# Recognition of a DUF1573 domain-containing protein by a minibinder

The target is a DUF1573 domain-containing protein from a Saprospiraceae bacterium, and the sequence shown may be one domain of it.

Target sequence: MKNLRSLYLFRLLGLVLIAGTFSTGCISAQQTTSGNPASGDVLQFEYTHVSFGPVVKGQTRDTVYHFTNISNEPVQIDLVSACDCTTYTYPEEPIPPGGKGTLAVTFDSSSKEENETLTVDIILKNVNPATGYAYVYQVSYDFDLKLK

Starting minibinder: PEVVYRFYNPDNGIYLEAQYDSRTERYIVYVYFIRKGQRKTLPNLSERQAQRLIYYYRRKYGLEPI

Predicted structure:
């Protein structure tokens, strides 16, 4: 009876040491890789393009682009540049590492005469150390214009 | 406001104009897509923001001073 208890205690100590080293290392490495930008991937968008389909001239359409800060530093949007037909809202405060943000966009079709694909440029305050320039991301949308 | 920069590419018909308002010490940048009849307007810019934006669009669209 006493020898069986000693044998189980010896096995439990050995298993804990092995399991602790392998499991912790693998999980930490993956999470570190996703949050550690190397050369230019600071934001990750769920999608970068929206198709509105049919839009009657004079109508508006709304959409939201979702992104995550996948870097290990705070990220802040400096400027958003879009067509005068596009209005937008974005977080002005810094987004922490692993934090999420949105770019809300409204398209006003009143000035449009044909089908188009329109881009929205997102310029960060953050500078890419490889180039010395700000990070820039693009999202886009298209529409099928109906005149009546 | 006073126009301080003009850039153009005749090959694609894209024109950029930067204006400066000495009262507010702020810039406004217009980007005209002449063939599409489309404009981008970026108001209330610092000098640093205007220079970043001008540099970005000059490279993107091949715009040269006029």
């Amino acid at each position: 009876m006493k020898n069986l208890r000693s044998l189980y205690l010896f096995r439990l100590l050995g298993l804990v040491l092995i399991a602790g080293t392998f499991s912790t290392g693998c999980i930490s490495a993956q999470q570190t890789t996703s949050g550690n930008p190397a050369s230019g991937d600071v934001l990750q968008f769920e999608y970068t393009h929206v198709s509105f389909g049919p839009v009657v001239k004079g109508q508006t359409r709304d959409t939201v682009y979702h992104f995550t800060n996948i870097s290990n530093e705070p990220v802040q949007i400096d400027l958003v540049s879009a067509c005068d037909c596009t209005t937008y809202t974005y977080p002005e405060e810094p987004i922490p590492p692993g934090g999420k943000g949105t770019l809300a966009v409204t398209f006003d079709s009143s000035s449009k005469e044909e089908n188009e694909t329109l881009t929205v440029d997102i310029i960060l305050k953050n500078v890419n150390p490889a180039t010395g320039y700000a990070y820039v991301y693009q999202v886009s949308y298209d529409f099928d214009l109906k005149l009546k | 406001p006073e126009v301080v920069y003009r850039f153009y590419n005749p090959d694609n018909g894209i024109y950029l104009e930067a204006q400066y308002d000495s009262r507010t010490e702020r810039y406004i940048v217009y980007v005209y897509f002449i063939r599409k009849g489309q404009r981008k307007t970026l108001p209330n810019l610092s000098e640093r923001q205007a220079q970043r934006l001008i540099y970005y669009y000059r490279r993107k669209y091949g715009l040269e001073p006029i």

The site combines acidic target residues (Asp78, Asp84, Glu116 and Asp121) with small ones (Ser81, Ala82 and Cys83) and the hydrophobic surfaces of Leu79, Ile123, Tyr133 and Val136. The binder meets it with its fourth strand and its helix. All structures and binding outcomes described here come from computation, not measurement.

Each candidate is made from the baseline, the best design so far, and compared with it. The binder has 66 residues, so higher numbers always denote the target; lower ones denote the binder unless marked otherwise.

## Arg39Met + Leu42Phe + Arg52Leu

On the fourth strand, Arg39 holds target Asp84 through a backbone hydrogen bond and a salt bridge, and Leu42 rests on Ser81. In the helix, Arg52 pairs with target Asp78 and bonds to the Leu124 backbone. When these substitutions are modeled, the complex is greatly destabilized. No reliable binding geometry emerges, so contacts cannot show which is responsible.

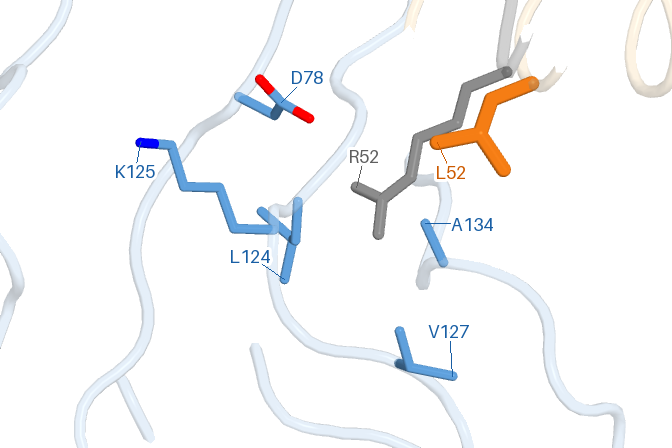
Arg52Leu near target Asp78, Leu124 and Lys125, with the old side chain gray, the new one orange and target residues blue. These views use one predicted model apiece and draw its polar contacts as dashes; a bond that most other predictions lack is treated as absent in the text.

## Leu42Met + Leu45Arg

Leu42 lies against target Ser81, while Leu45, further along the strand, grazes Leu79. The change is predicted to hurt binding badly. Met42 keeps the Ser81 contact and Arg45 bonds to the Val80 backbone, which leaves the loss unexplained. A bulky charge beside hydrophobic Leu79 may be costly.

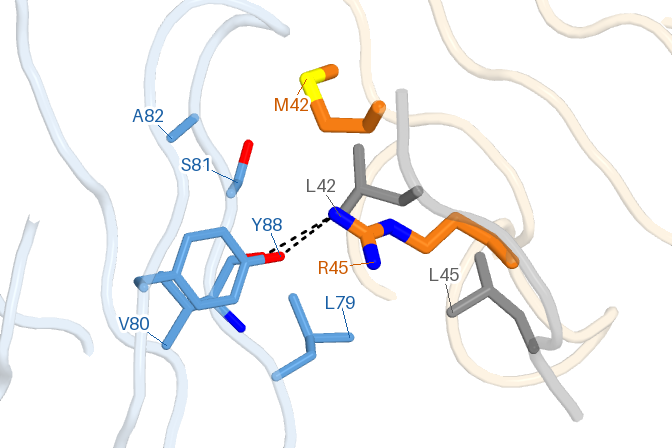
Leu42Met + Leu45Arg beside target Leu79, Val80 and Ser81.

## Arg6Gln

Arg6, on the first strand, has no lasting contact with the target. The Arg6Gln variant brings no predicted gain or loss and is set aside. Glutamine also stays clear of the target.

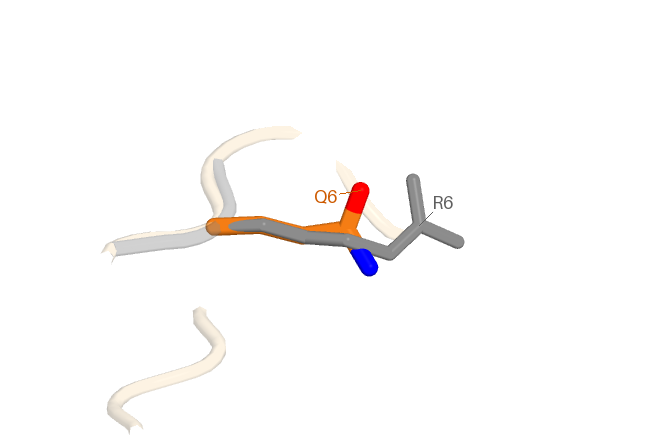
Arg6Gln, with no target residue near enough to draw.

## Ile34Leu + Gln38Asp + Gln51Glu

Gln38, on the fourth strand, touches target Cys83 and hydrogen-bonds to Glu116. Ile34 in a loop and Gln51 in the helix have no steady target partners. For predicted binding, the combination is beneficial, and it becomes the baseline.

Asp38 forms a salt bridge with target Lys112, although it also sits near the like charge of Glu116. Binder Lys36 now pairs with that glutamate, and Tyr56 bonds to target Gln138. This network of charges is a plausible source of the gain, but no substitution is tested alone.

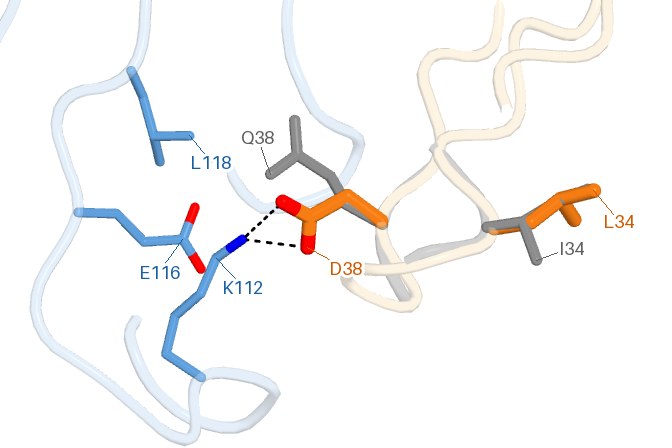
Gln38Asp and Ile34Leu with target Lys112, Glu116 and Leu118.

## Leu42Trp + Leu53Thr + Arg58Gly

Leu42 contacts target Ser81. In the helix, Leu53 covers target Leu79, while Arg58 makes no steady contact. Here modeled binding is sharply diminished, and the binder finds no dependable placement. Crowding by tryptophan, loss of hydrophobic contact and weakening of the helix by glycine are all possible causes.

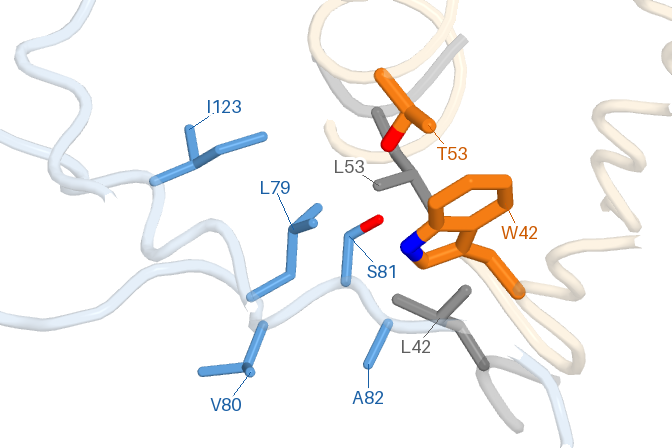
Leu42Trp and Leu53Thr with target Leu79, Ser81 and Ile123.

## Leu42Asn

Leu42 presents a nonpolar side chain to the polar Ser81 of the target. Should Leu42Asn be made, recognition is expected to improve, and the substitution is carried forward.

Asn42 hydrogen-bonds to Ser81. The binder shifts, bringing Gln49 to the target's Asp78 backbone, Arg52 against Ala134 and Tyr57 against Asp121. The gain belongs to this one substitution, probably because a short amide fits the space and gives the serine a partner that leucine cannot.

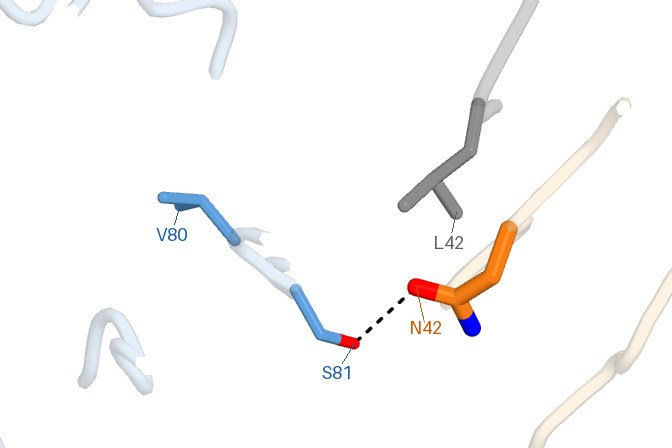
Leu42Asn beside target Val80 and Ser81.

## Arg6Gln with Asn42 in place

Arg6 remains out of contact in the new baseline. When Arg6Gln is modeled again, the stability of the complex is essentially unaffected. The binder moves, but Gln6 finds no target partner, and arginine stays.

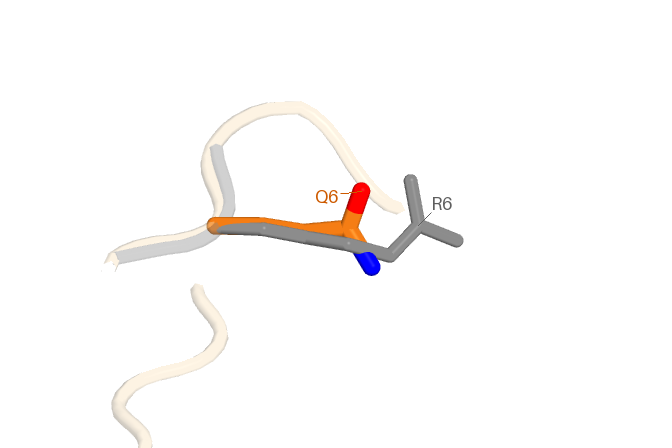
Arg6Gln, again with no target residue within drawing range.

## Lys40Pro + Arg48Ile

Lys40, on the fourth strand, lies on target Ala82 and forms a salt bridge with Asp121. Helical Arg48 now sits near the like charge of target Lys125. The change severely hurts predicted binding.

Pro40 touches Cys83, and Ile48 makes no steady contact. In the shifted complex, Arg39 loses its backbone bond to Asp84, and Arg52 loses Leu124 and Ala134. Proline restricts the backbone and lacks an amide hydrogen, so distortion of the strand is a likely cause, though Ile48 may contribute.

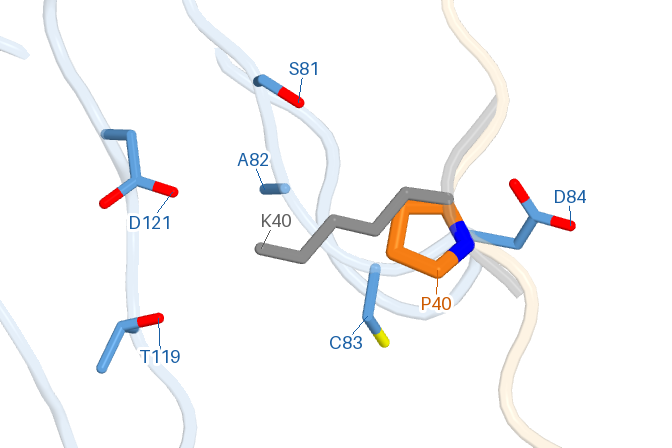
Lys40Pro among target Ala82, Cys83, Asp84 and Asp121.

## Lys40Asn + Leu53Val

This candidate replaces Lys40, the partner of target Ala82 and Asp121, and shortens Leu53 over Leu79. The variant shows neither gain nor loss in the prediction and is not adopted.

Asn40 keeps Ala82 and bonds to the Cys83 backbone, while Val53 still reaches Leu79. The binder shifts, and Gln49 loses its bond to the Asp78 backbone. The salt bridge from position 40 appears dispensable here, perhaps because the new hydrogen bond compensates.

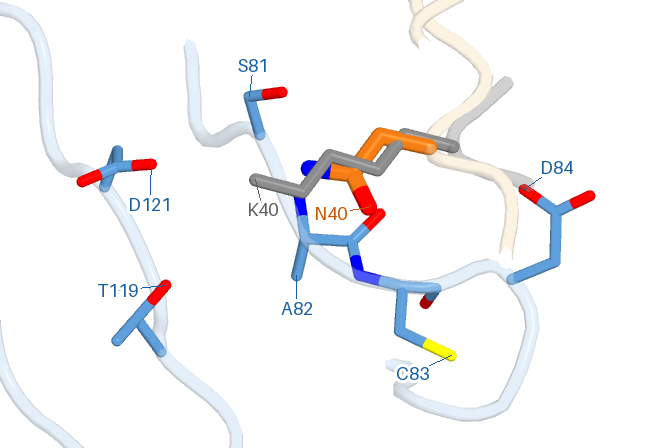
Lys40Asn among target Ala82, Cys83, Asp84 and Asp121.

## Tyr5Phe + Tyr55Glu

Binder Tyr5, on the first strand, touches target Tyr8, and helical Tyr55 lies against target Tyr133. For computed binding, the pair is inconsequential. Phe5 contacts target Arg5, and Glu55 only brushes Tyr133. Binder Arg59 settles against that ring, which may make up for the missing tyrosine.

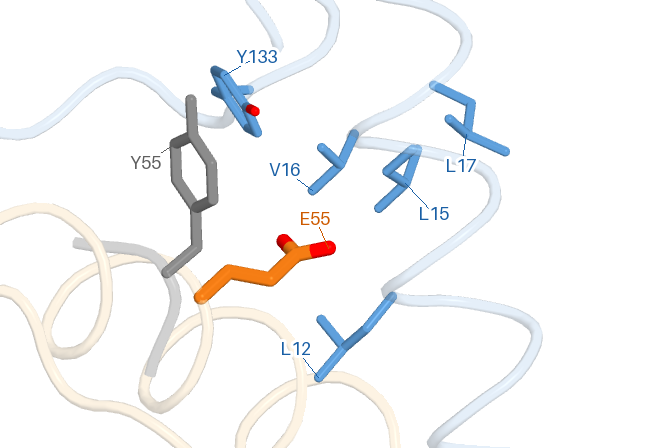
Tyr55Glu with target Tyr133, Leu12, Leu15 and Val16.

## Arg39His

Arg39 engages target Asp84 through both backbone and charge. Here histidine is examined in its place, and predicted binding is diminished. His39 preserves the backbone bond and also touches and hydrogen-bonds to Asp84, but the salt bridge is gone. Since histidine is mostly uncharged at neutral pH, the result suggests that positive charge matters here.

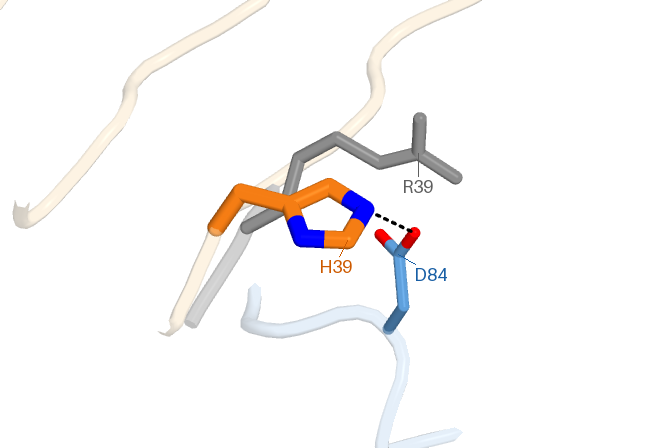
Arg39His beside target Asp84.

## Tyr27Leu

Tyr27, on the third strand, has no persistent target contact. Should it become leucine, recognition is predicted to continue much as before. Leu27 and binder Tyr20 both come to touch target Leu4, but these contacts outside the main site seem to add little.

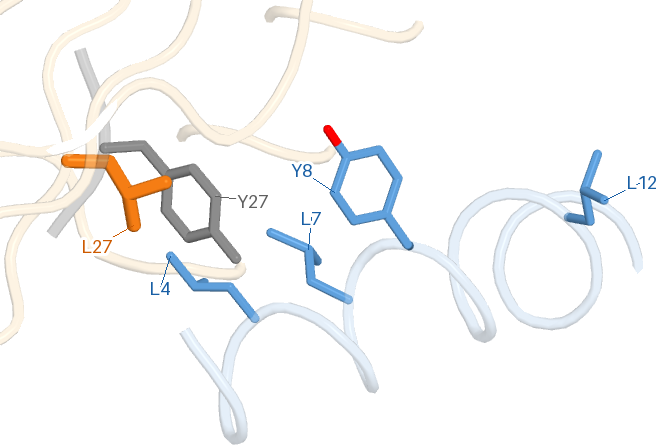
Tyr27Leu with target Leu4, Leu7, Tyr8 and Leu12.

## Tyr5Asn + Arg39Lys

Binder Tyr5 rests on target Tyr8, and Arg39 pairs with Asp84. When both substitutions are modeled, the complex is about as stable as the baseline, which stands. Asn5 loses contact, whereas Lys39 retains the backbone bond and the salt bridge. Set beside histidine, lysine supports the inference that Asp84 prefers a cation.

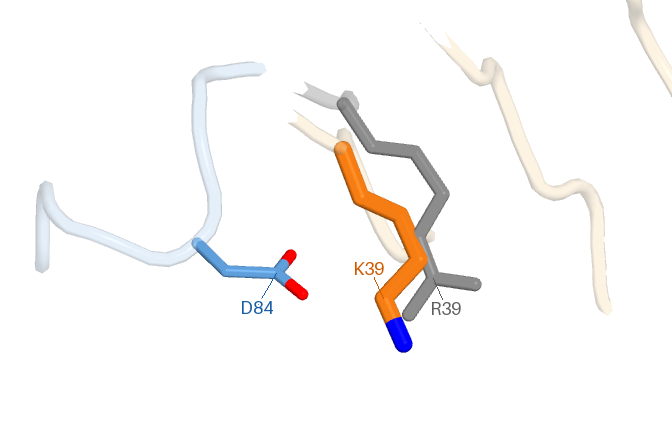
Arg39Lys beside target Asp84.

## Arg52Thr + Lys60Leu

Both positions are helical. Arg52 forms a salt bridge with target Asp78, bonds to the backbone of Leu124 and Lys125, and leans on Lys125 and Ala134. Lys60 bonds to target Thr119 and pairs with Asp121. The change helps predicted binding, and this candidate becomes the baseline.

Thr52 only skims Ile123, Tyr133 and Ala134, and Leu60 scarcely reaches Gln138. The binder resettles: Lys40 gains hydrogen bonds to the side chain and backbone of Thr119, and Asn42 closes against Ser81. Meanwhile Gln49 loses its bond to the Asp78 backbone and Tyr57 its packing against Ser81. The benefit may be indirect, with shorter helical side chains letting the strand seat better, and it cannot be assigned to either substitution.

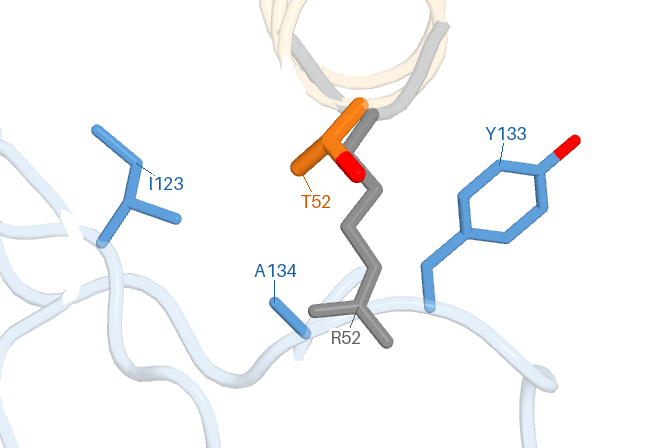
Arg52Thr with target Ile123, Tyr133 and Ala134.

## Gln49Asn + Tyr61Trp + Glu64Asp

In the helix, Gln49 bonds to target Asp78 and lies against it and Leu79, while Tyr61 grazes Thr119. Glu64, on the fifth strand, has no steady contact. For modeled binding, the combination is harmful.

Asn49 still bonds to Asp78 and touches Leu79, but neither Trp61 nor Asp64 engages the target. The binder shifts and Leu53 leaves Leu79. That loss may outweigh new bonds from Lys40 to the Ser81 backbone and from Tyr56 to Gln138.

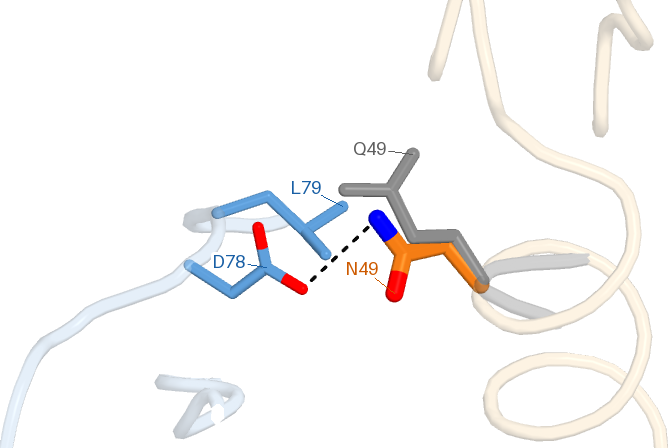
Gln49Asn beside target Asp78 and Leu79.

## Asn42Gln + Leu45Asn + Tyr56Met

Asn42 bonds to target Ser81, and Leu45 lightly touches Leu79. Helical Tyr56 bonds to target Asp121 and lies against it and Val136. Here predicted binding is greatly diminished.

Gln42 still touches Ser81 but bonds to the Val80 backbone instead, and Asn45 remains marginal. Met56 contacts Asp121, Ile123 and Val136 without the tyrosine's hydrogen bond. As the binder moves, Lys40 loses the Thr119 backbone and Leu53 loses Ile123. Disturbed hydrogen bonding at Ser81 and Asp121 probably contributes, though the effects cannot be separated.

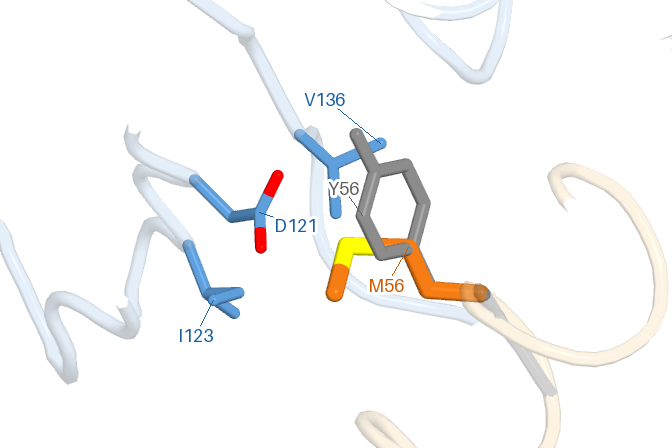
Tyr56Met with target Asp121, Ile123 and Val136.

## Asp11Ala

Binder Asp11 occupies a loop with no stable target contact. Should Asp11Ala be made, recognition is expected to remain about the same. Ala11 is equally uninvolved, and a new bond from Lys36 to the target's Thr117 backbone brings no evident advantage.

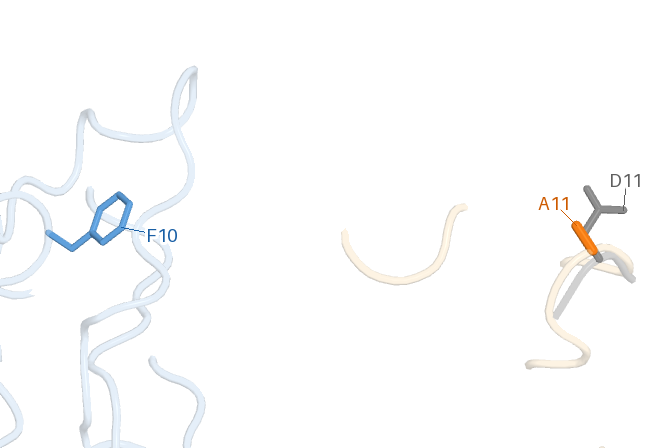
Asp11Ala with target Phe10.

## Asn9Phe + Leu60Glu + Glu64Phe

Asn9, on the first strand, and Glu64 lack steady target partners, while Leu60 just reaches Gln138. When these substitutions are modeled, the complex is destabilized.

Neither phenylalanine finds a lasting contact, and Glu60 only grazes Gln138. The binder shifts, and Asn42 no longer lies snugly on Ser81. The contacts offer no clear cause, although an acid may be unwelcome at a position from which lysine once reached Asp121.

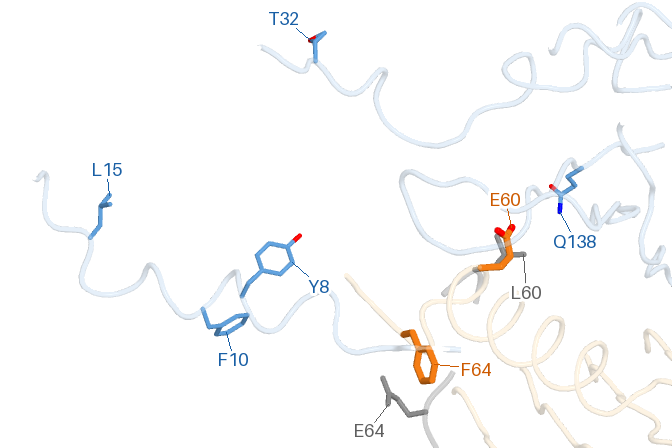
Leu60Glu and Glu64Phe with target Tyr8, Phe10 and Gln138.

## Glu64Lys

This substitution reverses the charge of Glu64, which makes no regular contact with the target. The change is neutral for predicted binding and is not kept. Lys64 also lacks a partner, which probably explains the indifference.

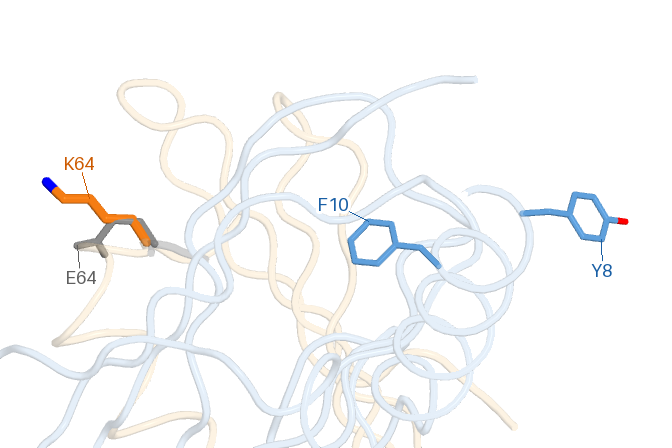
Glu64Lys with target Tyr8 and Phe10.

## The resulting design and the target's preferences

The best design carries Ile34Leu + Gln38Asp + Leu42Asn + Gln51Glu + Arg52Thr + Lys60Leu. It is predicted to bind far better than the starting minibinder, and its interface is modeled with confidence.

Final sequence: PEVVYRFYNPDNGIYLEAQYDSRTERYIVYVYFLRKGDRKTNPNLSERQAETLIYYYRRLYGLEPI

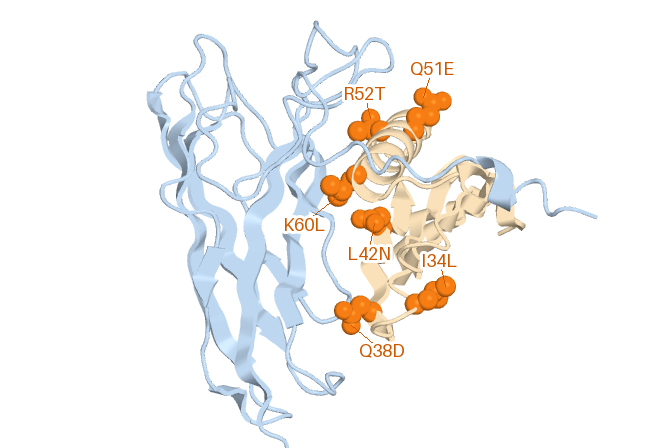
The whole final complex, with the target pale blue, the binder pale orange and side chains that differ from the start as orange spheres.

Along the binder's fourth strand, the predictions favor closely matched polar groups. The clearest preferences are for asparagine at 42, facing target Ser81, and arginine or lysine at 39, facing Asp84, which Thr41 also hydrogen-bonds. Lys40 reaches target Thr119 and Asp121, although asparagine is tolerated there in an earlier baseline. Asp38 and the nearby Lys36 complement target Lys112 and Glu116.

Along the helix, the favored design keeps Gln49 at target Asp78, an aliphatic side chain at 53 over Leu79 and Ile123, and tyrosines at 56 and 57 that hydrogen-bond to Asp121. Tyr55 appears replaceable. Threonine at 52 and leucine at 60 together are preferred to the original long cations, so a salt bridge is not always worth preserving.

The predictions argue against removing the positive charge at 39. Less certainly, because the evidence comes from combined substitutions, they disfavor proline at 40, larger side chains at 42, polar replacements at 45 or 53, loss of the tyrosine at 56 and an acid at 60. Single substitutions away from the main site, at 6, 11, 27 and 64, offer no predicted benefit.